Changing a minibinder against a rhodanese-like protein

The target was the rhodanese-like domain-containing protein of Deinococcus irradiatisoli, possibly a single domain of it.

Target sequence: MRPEAATPPNTGPLDWGVLPDPNLLIVDLRAETLRGAEPLSALLPNPSRAVSLAEIEEGQHGLTPADGPLILICERGVRSTLAARFLRADGLEATAFPGGVPALKKT

Starting binder sequence: SNFNVGEIKTFDDARKASKEMGDEELIEMAKYIRKNFPSKEIRRSFISLVRKTFEKRLEAAAA

Folding the sequences together gives this model.
Amino acid sequence: MRPEAATPPNTGPLDWGVLPDPNLLIVDLRAETLRGAEPLSALLPNPSRAVSLAEIEEGQHGLTPADGPLILICERGVRSTLAARFLRADGLEATAFPGGVPALKKT
Amino acid sequence: SNFNVGEIKTFDDARKASKEMGDEELIEMAKYIRKNFPSKEIRRSFISLVRKTFEKRLEAAAA
């Protein structure tokens, strides 16, 4: 059961509608310093899990189909695009969020 | 494009082949290397090559 959507209201031309399902697991590829400085919990209602691109490339990510469809986020969108392709090749449903964390802040 | 991942035996093989691979072929090469190369250092070198090639293509496509 997910909580009532408490995400910020529309604040600009690119609002929360870009990620319409708040129950999707977000895979955060950013390094610990960036994750700590700007946690995804401050930007999105979605649950999140930190997994590096290196772990995904090596198949050491621990993600399974039971985790549901995955949204990957990084700083620019480039590494998340590659990570999503690796995860899809591992049989998972995975999509990169275009533009990375800066695109979230422009909403 | 014609690609045979089984012929990749060295880093030079991977580097040369990567120039002619499409995006899906790059991921297949990375999976092959992950599965078949026992040294973590060697795997990381090949995976880094795949990562750099893919990133270059994504940046070029965005331009």

Every structure and outcome described here was computed rather than measured.

In the first step, with R34L, the binder likely ranked alongside the starting design, which remained the parent sequence. R34, in the binder's second helix, had hydrogen-bonded to the backbone of target E57, lain against E58 and G59, and formed a salt bridge with D90. Leucine kept only the contact with target E58. Binder K31 gained a contact with target F86, which may have offset some of the loss.

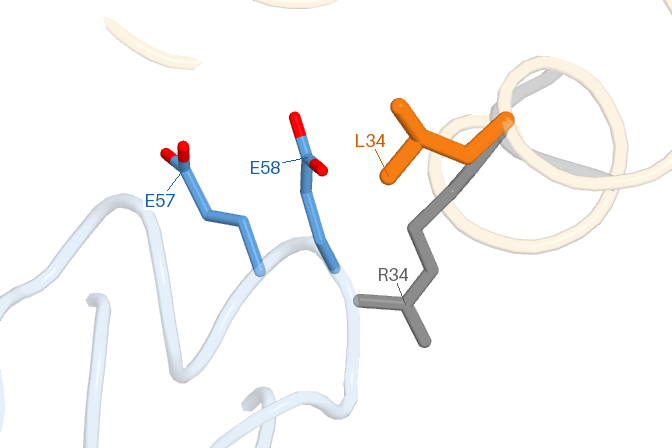
R34L near target E57 and E58, with the old binder laid onto the new pose, the old side chain gray, the new one orange and target residues blue. Dashes in these pictures mark polar contacts in a single prediction; a bond that most other predictions lack is treated as absent in the text.

Due to R51Y, the predicted interaction was undermined. From the binder's third helix, R51 had rested against target L53 and L82 while pairing with E57. The variant had no reliable pose, but a rigid, neutral ring plausibly could not replace a flexible chain with a charged tip.

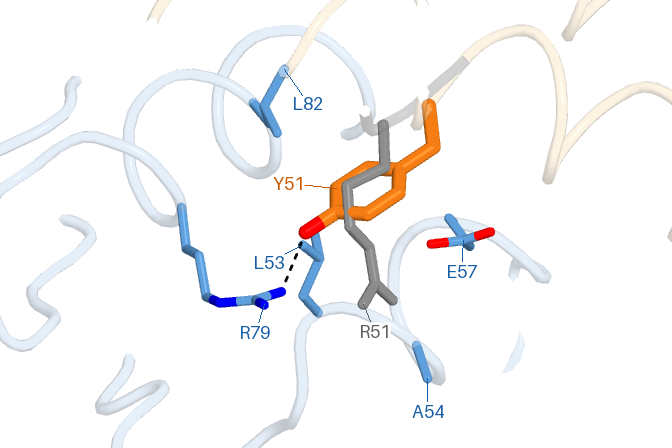
R51Y with target L53, A54, E57, R79 and L82.

The complex formed with L58A+E59F was likely no different in strength from that of the parent sequence. Binder L58 had covered target V78 and T81, and binder E59 had paired with target R76. Alanine only grazed V78, and phenylalanine hardly reached R76. This end of the third helix therefore seemed tolerant, though neither change was kept.

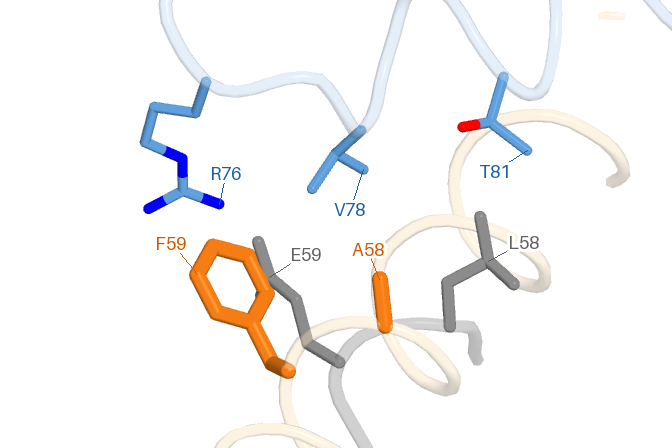
L58A+E59F with target R76, V78 and T81.

I27Q gave what was likely a poorer binder than the parent sequence. I27, in the second helix, had nestled against target R85 and F86. No dependable pose emerged for glutamine, whose polar amide was probably a poor partner for the aromatic ring of F86.

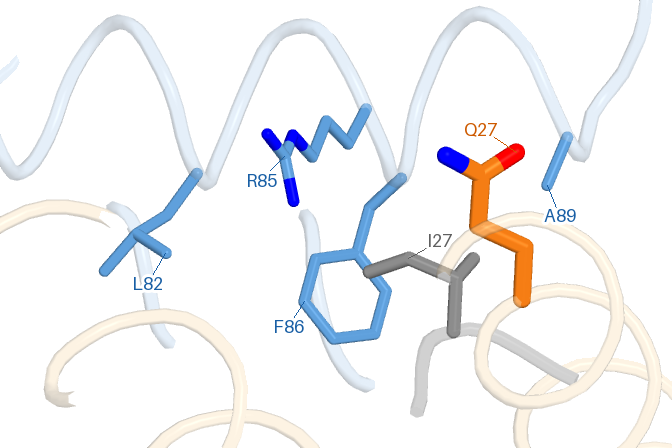
I27Q with target L82, R85, F86 and A89.

With R51M+F54Y+E59D in place, predicted binding was weaker than for the parent sequence. The changes removed the charge facing target E57, added a hydroxyl to the ring lying on target T81, L82 and R85, and shortened the acid paired with target R76. The pose was uncertain, and no single change could be blamed.

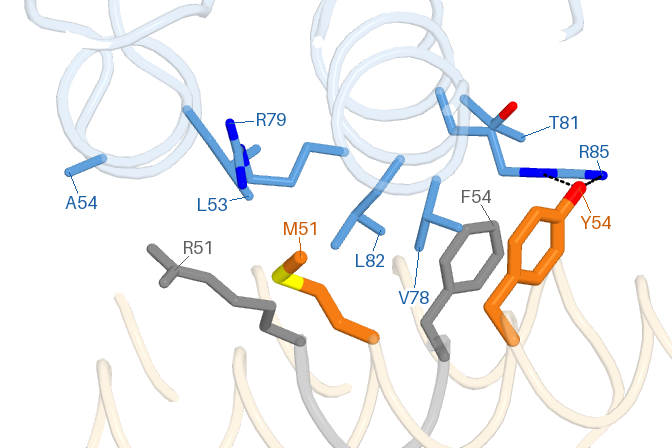
R51M+F54Y with target L53, A54, V78, R79, T81, L82 and R85.

With G6E+D23N+L58E, the binder likely ranked above the parent sequence, and it became the new parent. Binder position 6, in a loop, made no lasting target contact before or after. N23 lay against target R85, where aspartate had formed a salt bridge. The binder's new E58 kept touching target V78 but let go of T81, and binder E55 gained a salt bridge with target R79. Added negative charge may have suited this arginine-rich patch, but the changes were not tested separately.

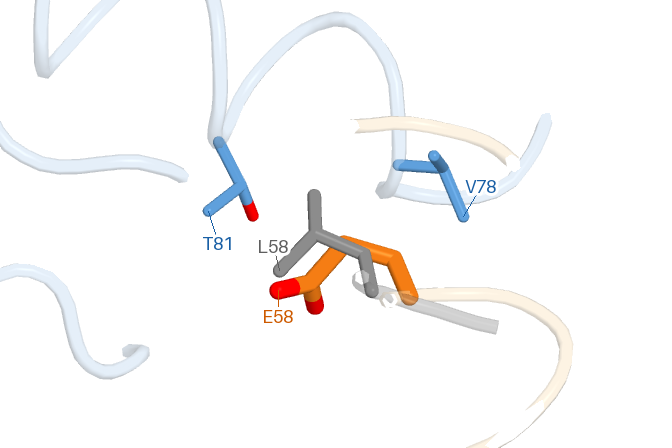
L58E with target V78 and T81.

Due to E55I, the modelled interaction was reinforced, and the change was carried forward. Binder E55 had lain against target V78 and paired with R79. Isoleucine touched V78 only lightly, while binder E24 gained a salt bridge with target R85. A nonpolar side chain may be easier to bury beside valine than an acid, although the contacts did not clearly explain the gain.

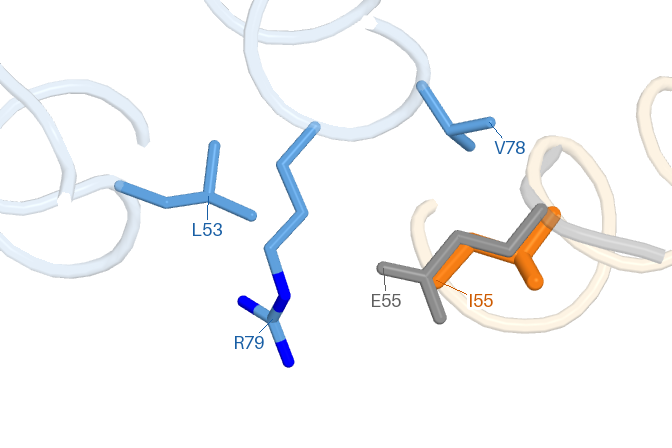
E55I with target L53, V78 and R79.

The complex formed with K31A+R34E+F54V was likely far looser than with the parent sequence, and its pose could not be trusted. Binder K31 had hydrogen-bonded to the backbone of target A89, R34 had paired with target D90, and F54 had covered target T81, L82 and R85. Shrinking positions 31 and 54 probably cost packing, and an acid at 34 could have been repelled by the target's acids. The share of each change was unknown.

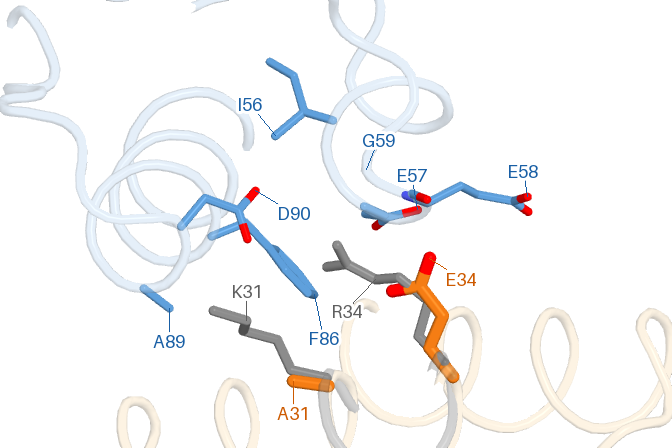
R34E+K31A, laid onto the earlier design's pose, with target I56, E57, E58, G59, F86, A89 and D90.

K31M made a likely better binder, which took over as the parent sequence. Methionine gave up lysine's hydrogen bond to the backbone of target A89, but spread across target F86, A89 and D90. Its flexible, nonpolar chain apparently suited the surface around F86 well enough to outweigh the lost bond.

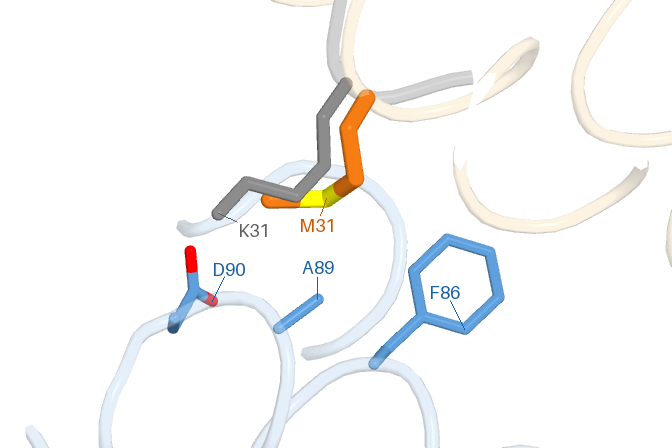
K31M with target F86, A89 and D90.

With F54V in place, binding was predicted to be weaker than for the parent sequence. Phenylalanine had spanned target T81, L82 and R85, whereas valine reached only L82. Binder I55 came into contact with L82 as well, but binder E58 lost target V78. Being nonpolar seemed insufficient here without the breadth of the ring.

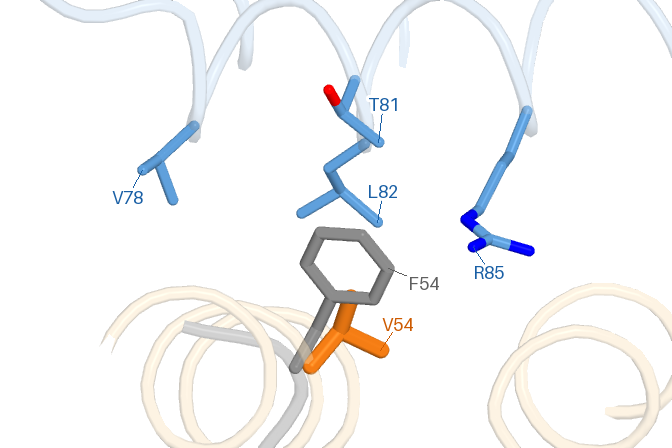
F54V with target V78, T81, L82 and R85.

With R51T, the binder likely ranked below the parent sequence. Threonine hydrogen-bonded to target E57 and still touched L82, but the salt bridge with E57 and the contact with L53 were gone. A short, neutral side chain apparently could not stand in for arginine, even though binder R44 picked up a salt bridge with target E58.

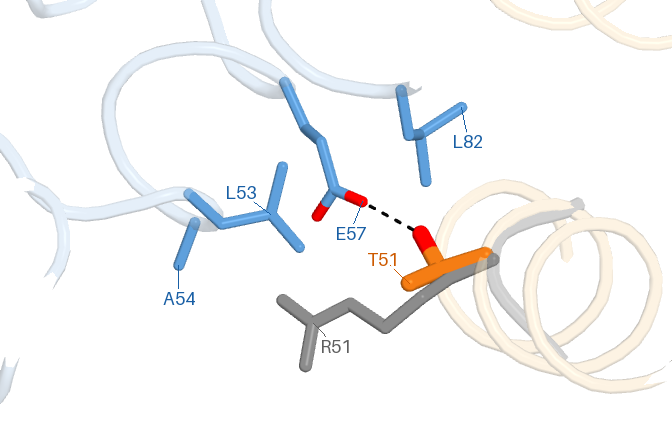
R51T with target L53, A54, E57 and L82.

K52E left the predicted interaction essentially undisturbed and was not kept. Neither residue at this third-helix position held a contact with the target, which probably explains why reversing the charge mattered so little. The salt bridge between binder R44 and target E58 appeared again, without evident benefit.

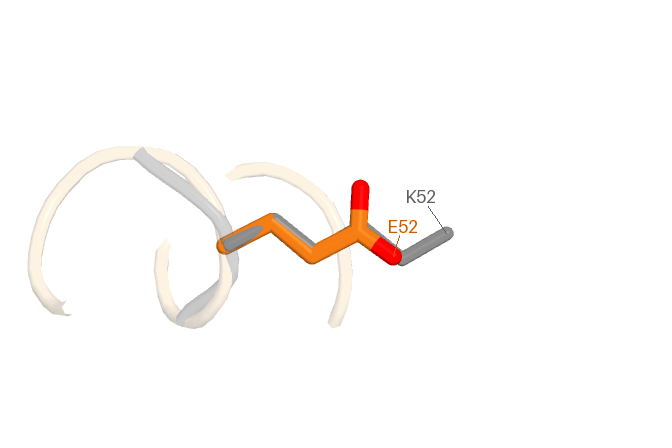
K52E, with no target residue near enough to draw.

The complex formed with S18V+E24D was likely tighter than with the parent sequence, and both changes were adopted. Binder E24 had by then been only brushing target R85, and the shorter aspartate formed a salt bridge with it. Binder R44 also paired with target E58. Position 18, in the first helix, stayed clear of the target. Better placement of the acid was a plausible cause, but an effect of valine on the binder's fold could not be excluded.

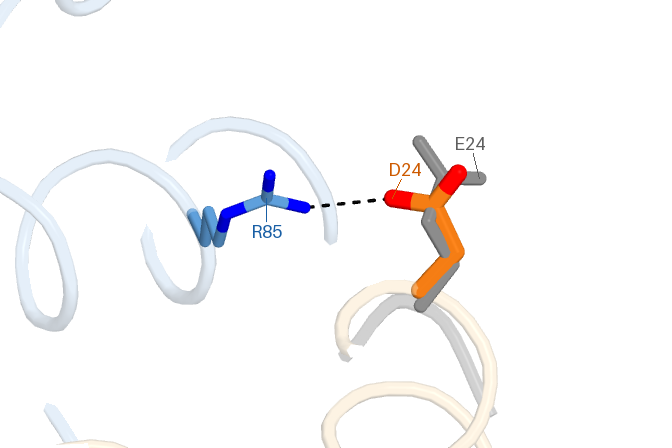
E24D with target R85.

R51V produced a likely poorer binder than the parent sequence. Valine touched target E57 and L82, but lost arginine's salt bridge and its reach to L53, and binder R44 parted from target E58. Together with tyrosine and threonine, this suggested that position 51 needed a long, flexible, positive side chain.

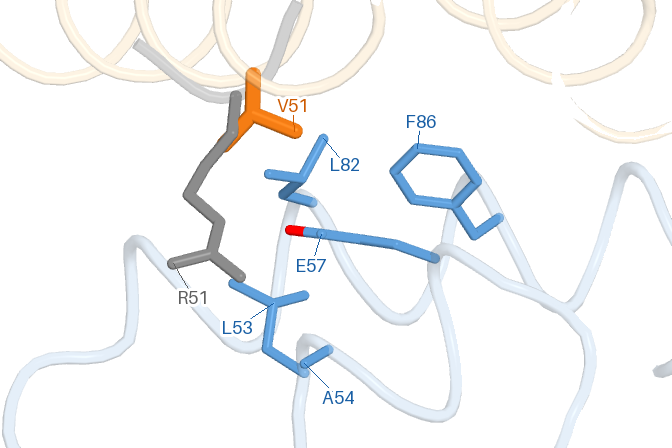
R51V with target L53, A54, E57, L82 and F86.

With R34W in place, predicted binding was much weaker than for the parent sequence, and no credible pose was found. Binder R34 had been hydrogen-bonding to the backbone of target I56 and E57 and pairing with D90. Since leucine had been tolerated in the starting design, lost charge may not have been the whole cause. The bulky ring probably also fitted badly beside target E58 and G59.

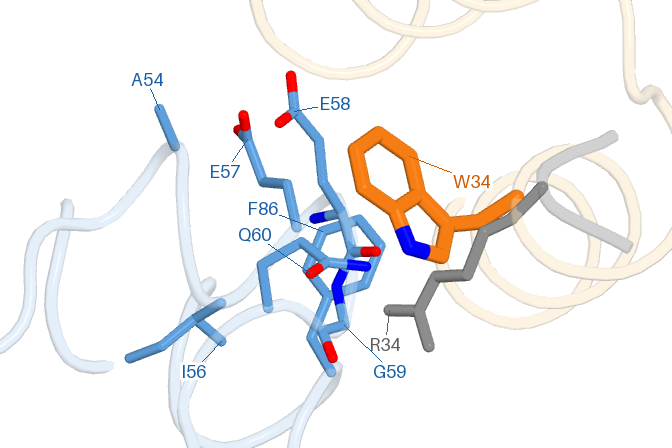
R34W, laid onto the earlier design's pose, with target A54, I56, E57, E58, G59, Q60 and F86.

With E28R+K40A, the binder likely ranked level with the parent sequence, which was retained. These positions, in the second and third helices, had no persistent target contact in either form. Binder R44 lost its salt bridge with target E58, another hint that this pair contributed little.

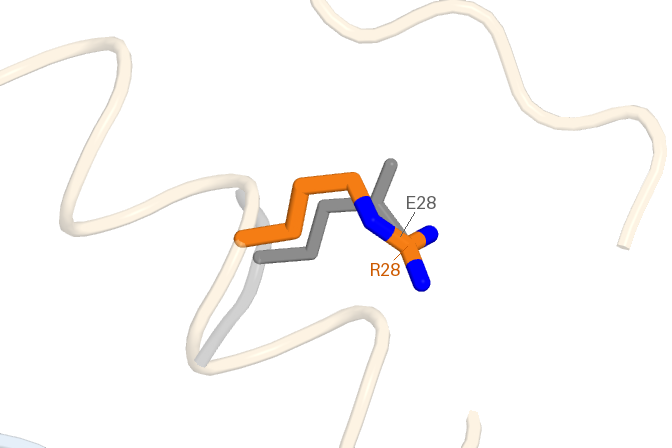
E28R, with no target residue near enough to draw.

Due to R15E+E25D+K40A, the modelled interaction was undermined. None of these binder positions engaged the target steadily, before or after. Only the bridge from binder R44 to target E58 was lost, as in the previous step, so the contacts did not account for the decline.

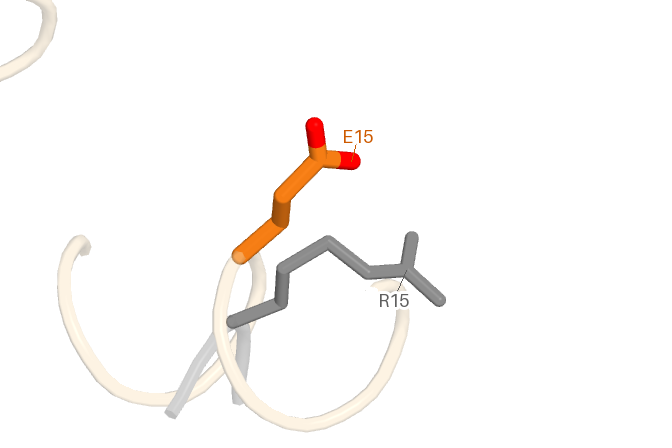
R15E, with no target residue near enough to draw.

The complex formed with R34L+R51Q+I55L was likely much looser than with the parent sequence, and its pose was unresolved. Both binder arginines that engaged target E57 and D90 were removed, and the side chain on target V78 was reshaped. R34L alone had been tolerated earlier, so losing R51, or both charges together, was a plausible but unproven cause.

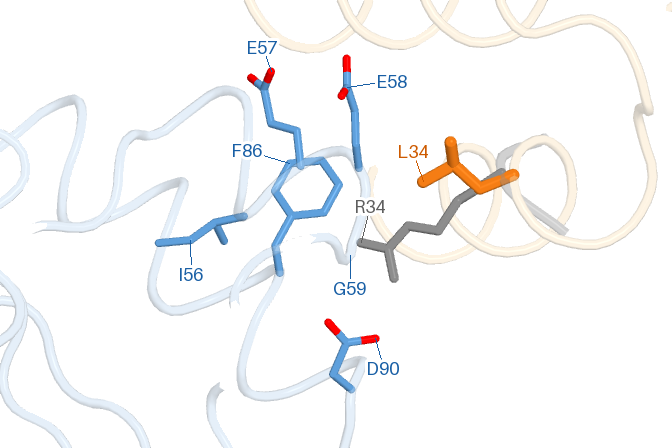
R34L, laid onto the earlier design's pose, with target I56, E57, E58, G59, F86 and D90.

R44K+S45Q+S48G, all in the third helix, yielded a likely better binder than the parent sequence and were kept. Binder R44 had paired with target E57 and E58. Lysine scarcely met target E58, and binder R43 took over that salt bridge. Positions 45 and 48 made no sustained target contact in either form. The new pairing may have been more favorable, but no change could be credited alone.

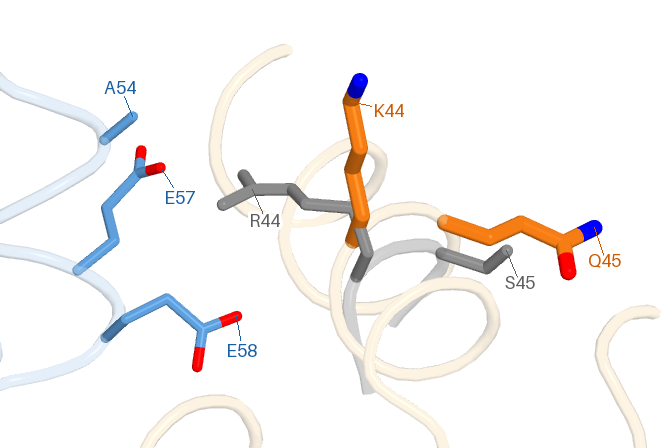
R44K+S45Q with target A54, E57 and E58.

This design was the best overall, with a confidently modelled interface and predicted binding far better than at the start. It carried G6E+S18V+D23N+E24D+K31M+R44K+S45Q+S48G+E55I+L58E.

Final binder sequence: SNFNVEEIKTFDDARKAVKEMGNDELIEMAMYIRKNFPSKEIRKQFIGLVRKTFIKREEAAAA

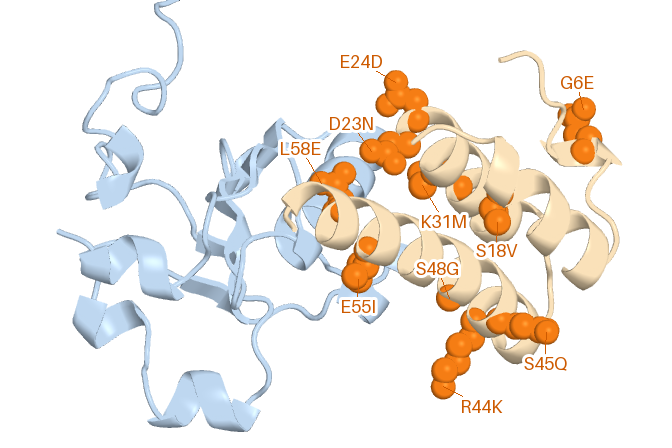
The final complex, with the target pale blue, the binder pale orange and side chains that differ from the start as orange spheres.

For this target, the predictions favored a nonpolar center bordered by matching charges. Binder I27, A30 and M31 covered target F86, the broad ring of F54 spanned target T81, L82 and R85, and I55 sat on target V78. Long, positive side chains faced the target's acids: binder R51 paired with E57 while lying on L53 and L82, R34 reached D90 and the nearby backbone, and R43 met E58. Binder acids D24 and E59 faced target R85 and R76, although the latter pair seemed dispensable.

The predictions argued against replacing binder R51, shrinking F54, putting a polar side chain at 27 or putting a bulky ring at 34. They did not favor salt bridges for their own sake, since nonpolar side chains did better than charged ones at binder positions 31 and 55.